# Side-chain swaps in a minibinder against a DUF659 protein

The binder covered a largely helical face of its target, a DUF659 domain-containing protein from Pancrustacea. Leucine, valine and threonine side chains lined this surface, with charged and other polar residues around them. The 90-residue minibinder laid its third helix along the face, while its first two helices added flanking contacts.

Target sequence: MIHVTCLAHGLQRVAETVRFTYANVNTMISSVKKVFLKAPSRLQLFREIAVGIPLPPTPIITRWGTWIEAANYYAENFEVIKDVFNQLDPEESQSIKEAQSILRKKGIKEDLIFIRGNLACISVAITKLEERGLPLQKNISITEEVVSSLSELKKGTSLVN

Starting binder: SPDLDRLIDRIDREFNRAKREFLRAYRRRGDPEARELYRQMRRVDRRFRRVIREYRRLAREGRDERRQAQLVVIARLLLFMMELLAAQIQ

This is the structural model for those sequences.
Amino acid sequence: MIHVTCLAHGLQRVAETVRFTYANVNTMISSVKKVFLKAPSRLQLFREIAVGIPLPPTPIITRWGTWIEAANYYAENFEVIKDVFNQLDPEESQSIKEAQSILRKKGIKEDLIFIRGNLACISVAITKLEERGLPLQKNISITEEVVSSLSELKKGTSLVN
Amino acid sequence: SPDLDRLIDRIDREFNRAKREFLRAYRRRGDPEARELYRQMRRVDRRFRRVIREYRRLAREGRDERRQAQLVVIARLLLFMMELLAAQIQ
Repeated sequence: MIHVTCLAHGLQRVAETVRFTYANVNTMISSVKKVFLKAPSRLQLFREIAVGIPLPPTPIITRWGTWIEAANYYAENFEVIKDVFNQLDPEESQSIKEAQSILRKKGIKEDLIFIRGNLACISVAITKLEERGLPLQKNISITEEVVSSLSELKKGTSLVN
Repeated sequence: SPDLDRLIDRIDREFNRAKREFLRAYRRRGDPEARELYRQMRRVDRRFRRVIREYRRLAREGRDERRQAQLVVIARLLLFMMELLAAQIQ
């Protein structure tokens, strides 16, 4: 028997938990995007400094994989993004000041790296779980693989001892 | 953090509810498939309790905020697993 409504709800709650847990990353993604909204001169500056790097993505809130992709973008390009913001005047707007503040927050880069290295598997797992017709035991197995990956325990020191 | 503490408490309550739903359905079964699901449920339950204890210890000590965040995500995934088991046993 397929429990499509239960599965979809559970997946949405996992995604919400991830975004809430990494709230500083979530704030960074939105703050940086705000600086470039309706700001042609800032976009031009970005293109001049961050040569060959696409503009920061705008995640779609109902498509949680786009949040992971945005986090990955910032993990990949963190230092270039900081360089761009070092060229911006924080007194020009509150959005610049807020973005500079969150980009400087201790641990933000490490959180981005953790998300890229570990939570990408959640995005892959969600895509698999959205396939129609999977047996529920397969869904449990997919989820268990993600939990094992995230536990960071080496063999012989697992939580199951 | 107070925000993560509230989230973990909600996850814990939801987990216990899903476990009760599983056990209610299990009482009406006596087949080998149900017994296998019970073993899976017990393993998930032990992992969940360990995760909750570790989170609360770190939160009380004010230590290792990155690990606290990891444990919240793991707890939510274990809750998801318990929900799937509760659905399977019905």

All structures and binding changes described here came from computer prediction, and none was measured experimentally. Each trial made swaps in the template, meaning the best binder so far. Swapped residues always belong to the binder, and target residues are identified as such.

## The middle of helix 3

Trial 1 combined V73N and R76Y in helix 3, where V73 rested on target V18 and R76 lay across target R13, V14 and T17. Predicted binding was far weaker, and the starting design remained the template. The variant could not be placed reliably on the target. A polar amide may have suited the valine partner poorly, or a rigid ring may have fitted worse than flexible arginine.

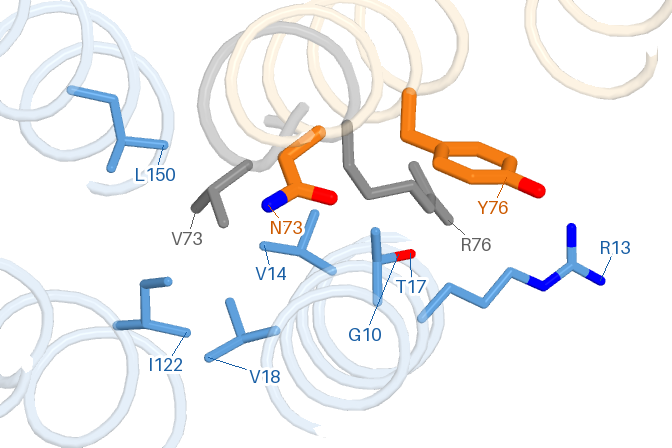
V73N and R76Y near target R13, V14, T17 and V18, with old side chains in gray, new ones in orange and target residues in blue. The close-ups each come from a single predicted structure, whose polar contacts are dashed; the description keeps to bonds found in a majority of the models.

Trial 2 made R67Y and V73I in the same helix. R67 only grazed target L150 and S151, while V73 met target V18. The pair was predicted to improve binding and became the template. Y67 reached target K155 and I73 kept the V18 contact, although binder A69 left target Y22. Extra nonpolar surface probably helped, but it could have come from either swap.

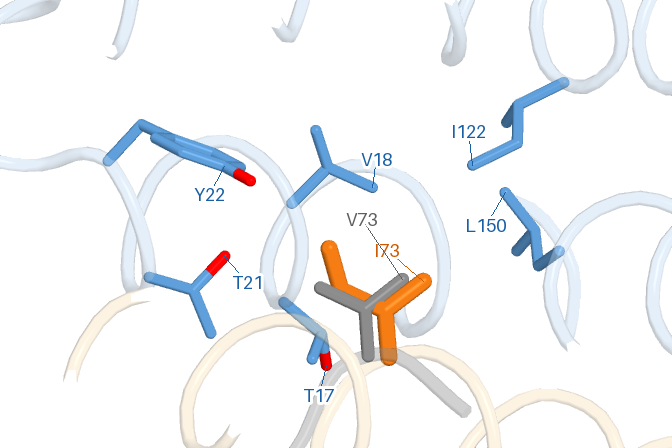
V73I beside target V18, T21 and Y22.

Trial 3 paired E54H, at a helix 2 position with no lasting target contact, with F80W in helix 3. F80 sat against target L7, G10, L11 and T143. These swaps were expected to reduce affinity sharply and were dropped. H54 met target L159, and W80 kept the old partners except L11. The larger indole may have been a poor fit for the space around target G10.

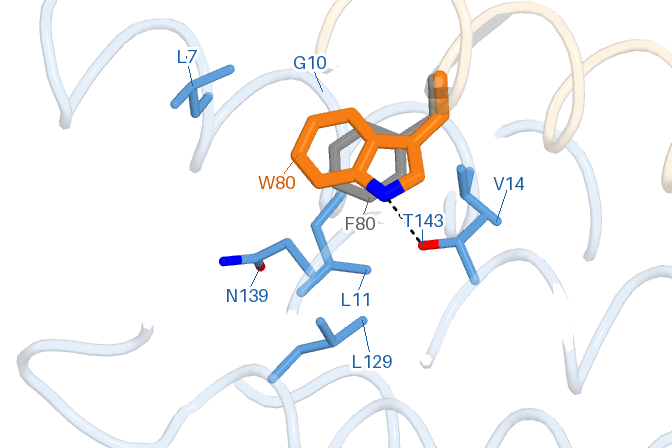
F80W among target L7, G10, L11 and T143.

## The flanks and their polar contacts

Trial 4 introduced V72H and Q88I in helix 3, replacing residues that touched target T21 and L136, respectively. The changes were predicted to impair binding severely, so the template stood. No dependable bound structure emerged, leaving no contacts to explain the loss.

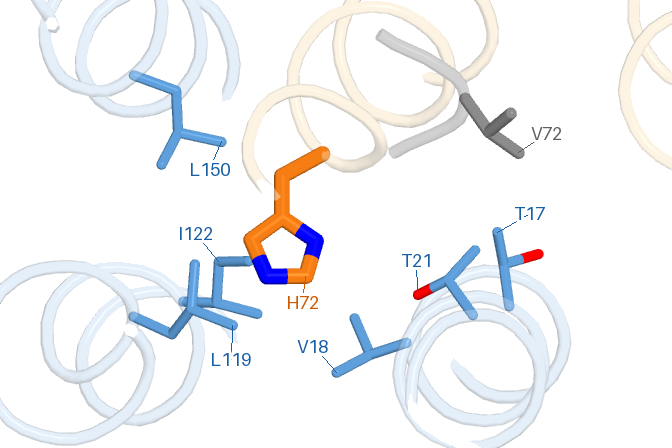
V72H, laid onto the template's pose, near target T17, V18 and T21.

Trial 5 tested Q40W in helix 2 with V72P. Q40 formed a hydrogen bond to target Q137, and V72 leaned on target T21. Predicted binding was about the same, and the swaps were not kept. W40 settled on target I140, while P72 only brushed target T17. Elsewhere, binder L77 gained target V146 and binder F80 traded target T143 for L129, among other shifts. Gains and losses may have balanced, despite proline's tendency to disturb helices.

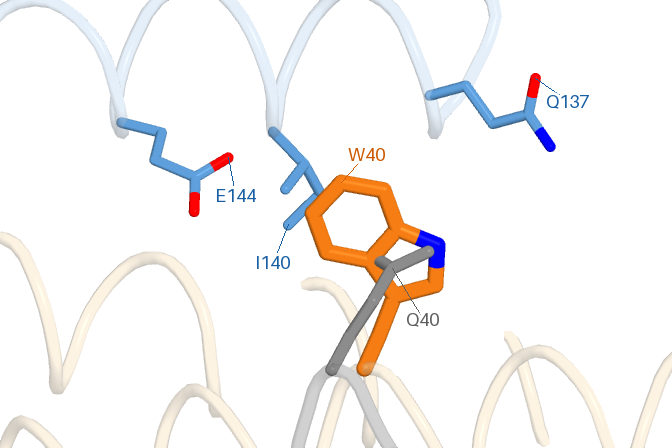
Q40W beside target Q137, I140 and E144.

Trial 6 made E54R and R66H. E54 had no regular partner, whereas R66, early in helix 3, formed a salt bridge with target D111, touched E110 and F114, and hydrogen-bonded to the G107 backbone. The pair was expected to hurt binding and was set aside. R54 found no partner either. H66 still touched target E110 and hydrogen-bonded to D111, but the shorter, mostly neutral histidine lost the salt bridge and the other contacts, a likely cost.

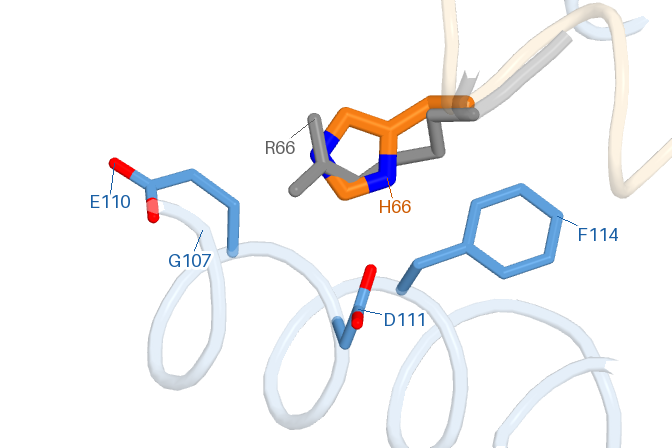
R66H with target G107, E110, D111 and F114.

Trial 7 placed R47E and R50L in helix 2. R47 formed a salt bridge with target E144, while R50 made no consistent target contact. Predicted binding was much weaker, and neither swap was retained. The variant's position on the target was uncertain, but a glutamate facing target E144 would plausibly have turned attraction into repulsion.

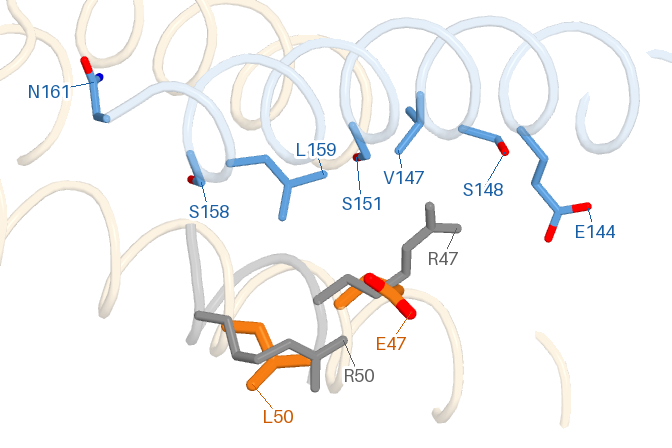
R47E and R50L near target E144, V147, S148 and S151.

## The nonpolar face and its borders

Trial 8 combined R66K with F80A, changing both the arginine paired with target D111 and the ring seated on target L7, G10, L11 and T143. This was expected to reduce affinity greatly, and the template was unchanged. No trustworthy pose was obtained. Lysine preserves charge whereas alanine removes the whole ring, so F80A seemed the likelier cause, though it was not tested alone.

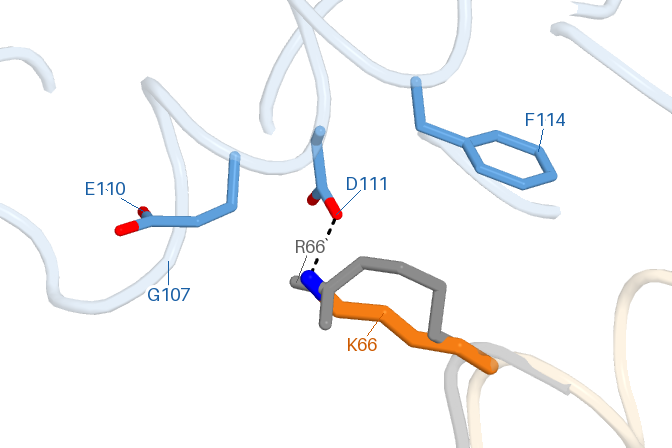
R66K near target G107, E110, D111 and F114.

Trial 9 made L7E in helix 1, where the leucine rested on target F20, and F80V at the ring's site around target G10. The swaps were predicted to impair binding heavily and were discarded. E7 hydrogen-bonded to target T17 instead of covering F20, and V80 reached only target G10. A few contacts appeared elsewhere, but they probably could not repay the nonpolar packing lost at both sites.

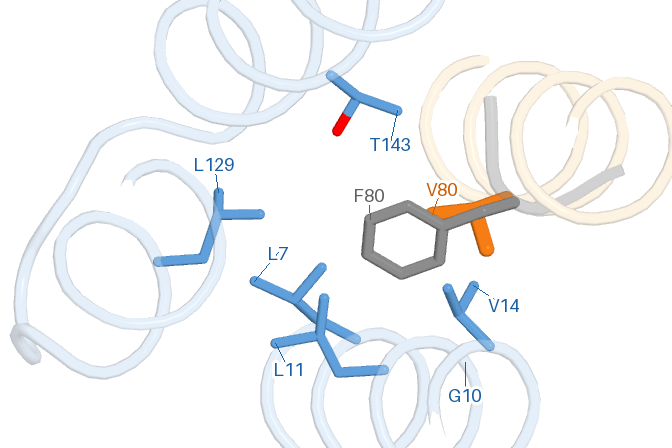
F80V among target L7, G10, L11 and T143.

Trial 10 paired R47H with I74T in helix 3. R47 bridged to target E144, and I74 lay against target L150. Affinity was expected to stay roughly level, and the template was retained. H47 skimmed target V147 and S151, and T74 skimmed V147 and L150. These thinner contacts did not explain the tolerance, but the result suggested that the E144 salt bridge was dispensable.

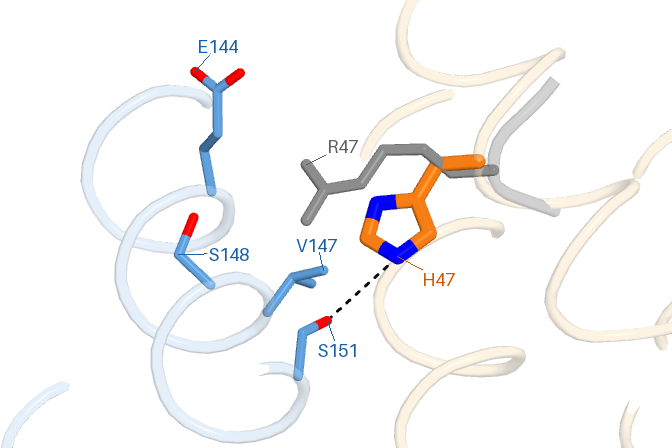
R47H beside target E144, V147 and S151.

Trial 11 tested R66A and L84Q. R66 held the salt bridge to target D111, and L84, late in helix 3, covered target N139 and I140. Predicted binding was far weaker, so both were dropped. A66 lost regular contact with the target, while Q84 kept the leucine's partners. Losing the arginine's interactions and placing an amide against target I140 may both have contributed.

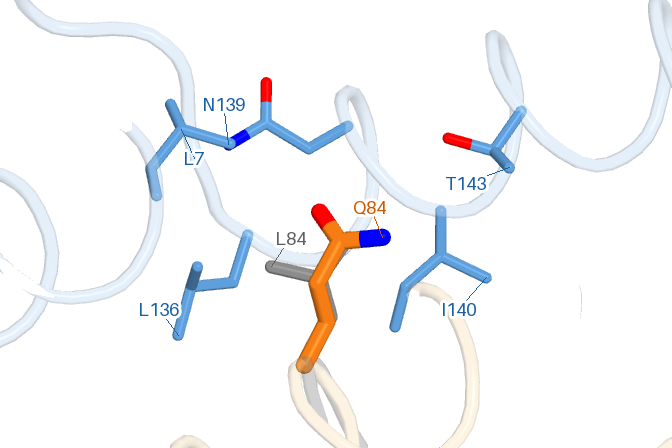
L84Q near target L136, N139 and I140.

Trial 12 made L4M in helix 1 together with I74W. L4 touched target F20 and T21, and I74 touched target L150. The combination was expected to hurt binding badly and was not adopted. M4 kept only target T21, and W74 met L159 instead of L150. Binder Q40, R66 and L78 also lost contacts, suggesting that the bulky tryptophan may have disturbed the wider fit.

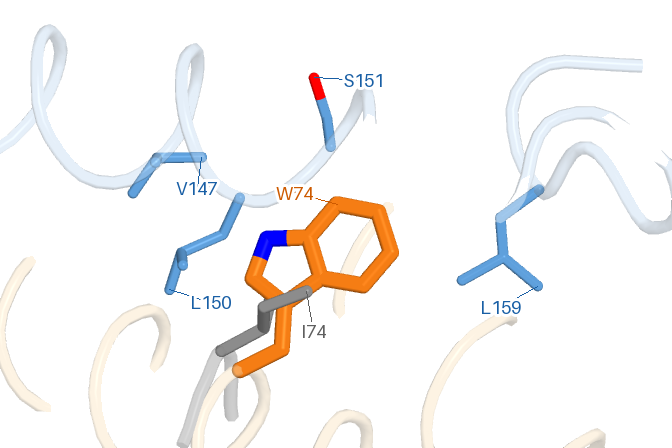
I74W with target V147, L150, S151 and L159.

## Helix 1 and the length of helix 3

Trial 13 introduced L7I and A87L. Binder L7 rested on target F20, and A87, near the end of helix 3, scarcely reached target L136. The swaps were expected to enhance affinity, and both joined R67Y and V73I in the template. I7 stayed on target F20, while L87 only brushed target H3 and L136. Binder I73 gained target Y22 and binder L77 gained target V146, although binder D3 left F20. The swapped residues' own contacts explained little, so a subtle reseating of helix 3 may have been responsible.

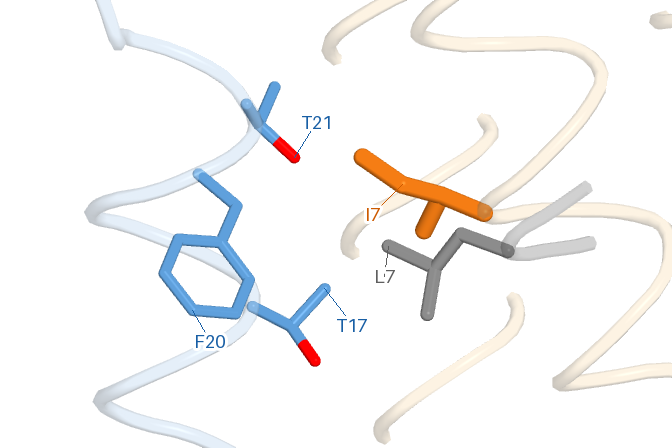
L7I beside target T17, F20 and T21.

Trial 14 combined Q70V and I74E in helix 3. Q70 touched target F114 and hydrogen-bonded to the backbone of target L150, the residue that I74 also contacted. Predicted binding was much weaker, and the template stood. V70 kept F114 but lost the hydrogen bond, and E74 formed a salt bridge with target K154. The binder shifted, with its I73 leaving target T21 and Y22 and its L77 leaving target T143. The new charge pair apparently could not offset that disruption.

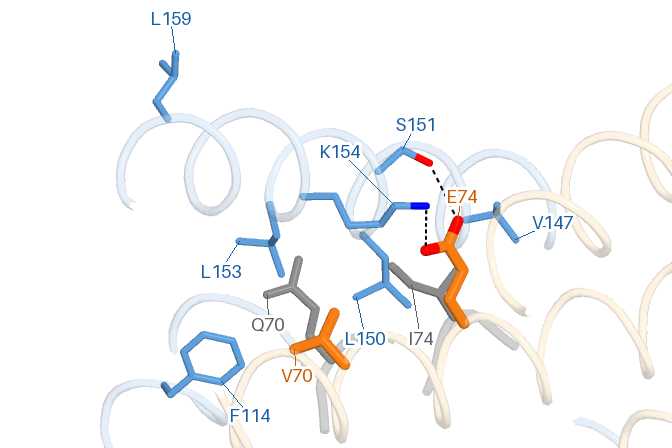
Q70V and I74E near target F114, L150 and K154.

Trial 15 paired I74E with R76Q, replacing the isoleucine on target L150 and the arginine across target R13, V14 and T17. The pair was predicted to impair binding and was rejected. E74 made only glancing contact with target V147, L150 and S151. Q76 kept the arginine's partners and added a hydrogen bond to T17. Since neutral threonine had been tolerated at position 74, a charge beside nonpolar residues was a plausible cause, though R76Q may have shared the blame.

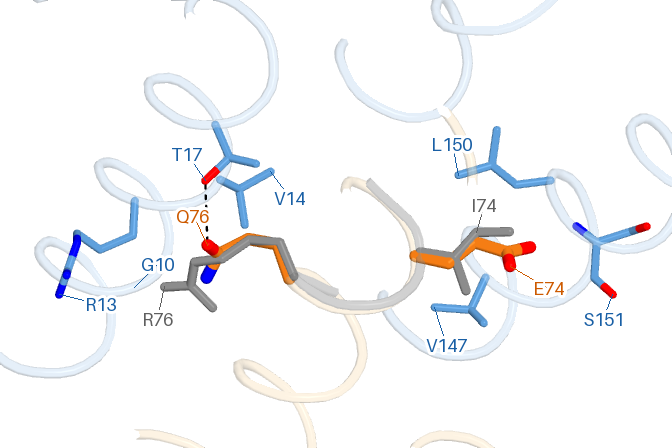
I74E and R76Q with target R13, V14, T17, V147 and L150.

Trial 16 made R76Q with L84Q, at the positions covering target R13, V14 and T17 and target N139 and I140, respectively. This was expected to reduce affinity, and neither swap was carried forward. Both glutamines kept those partners and added hydrogen bonds, Q76 to T17 and Q84 to N139, while binder Q70 lost target F114. The new bonds may not have repaid the cost of taking the amides out of water.

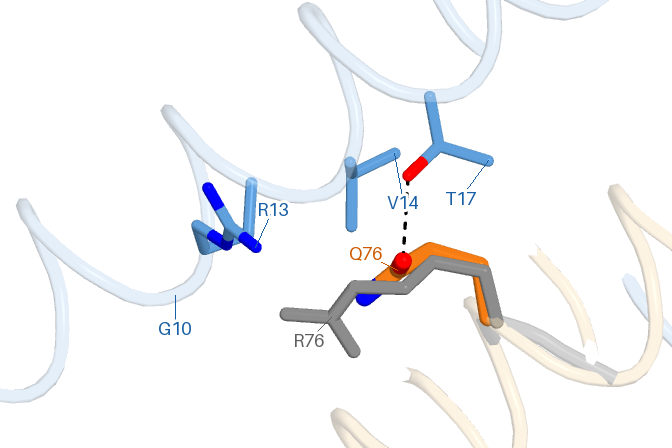
R76Q beside target G10, R13, V14 and T17.

Trial 17 tested I7L, restoring the original leucine where I7 met target F20, with R66A, where the arginine touched target E110 and bridged to D111. Predicted binding was weaker, so the template was kept. Binder L7 still touched F20, but A66 had no lasting partner. The lost salt bridge was a likely reason, although reversing the earlier swap may also have mattered.

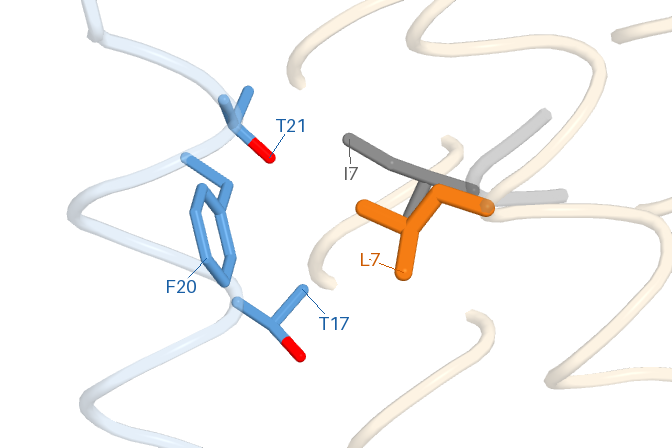
I7L near target T17, F20 and T21.

## The whole interface

The best design came from trial 13 and carried L7I, R67Y, V73I and A87L. Its predicted binding was far stronger than that of the starting design, and its interface was modelled with confidence. In that complex, binder I73 nestled among target V18, T21, Y22 and L119, and binder Y67 lay against target K154.

Final binder: SPDLDRIIDRIDREFNRAKREFLRAYRRRGDPEARELYRQMRRVDRRFRRVIREYRRLAREGRDERYQAQLVIIARLLLFMMELLALQIQ

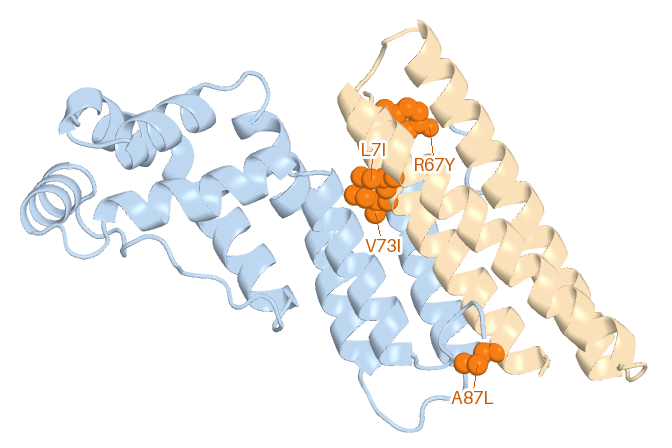
The final complex, with the target in pale blue, the binder in pale orange and side chains that differ from the start as orange spheres.

The predictions favored a nonpolar stripe along binder helix 3, with phenylalanine at 80 over target G10 and L11, isoleucine at 73 on target V18, and leucine at 84 on target I140. Binder L77, L78, M81 and L85 completed the stripe but were never varied. Around it, the favored design had arginine at 66 for target D111, tyrosine at 67, glutamine at 70 for the target L150 backbone, arginine at 76 across target R13, V14 and T17, and a branched nonpolar residue at 7 for target F20.

Because the swaps came in pairs, these individual preferences remained inferences. The predictions argued against enlarging or shrinking binder F80, replacing R66 or R76, putting amides at 73 or 84, placing tryptophan at 74, or adding negative charge at 7, 47 or 74. Overall, they favored close nonpolar packing over new hydrogen bonds or salt bridges gained at its expense.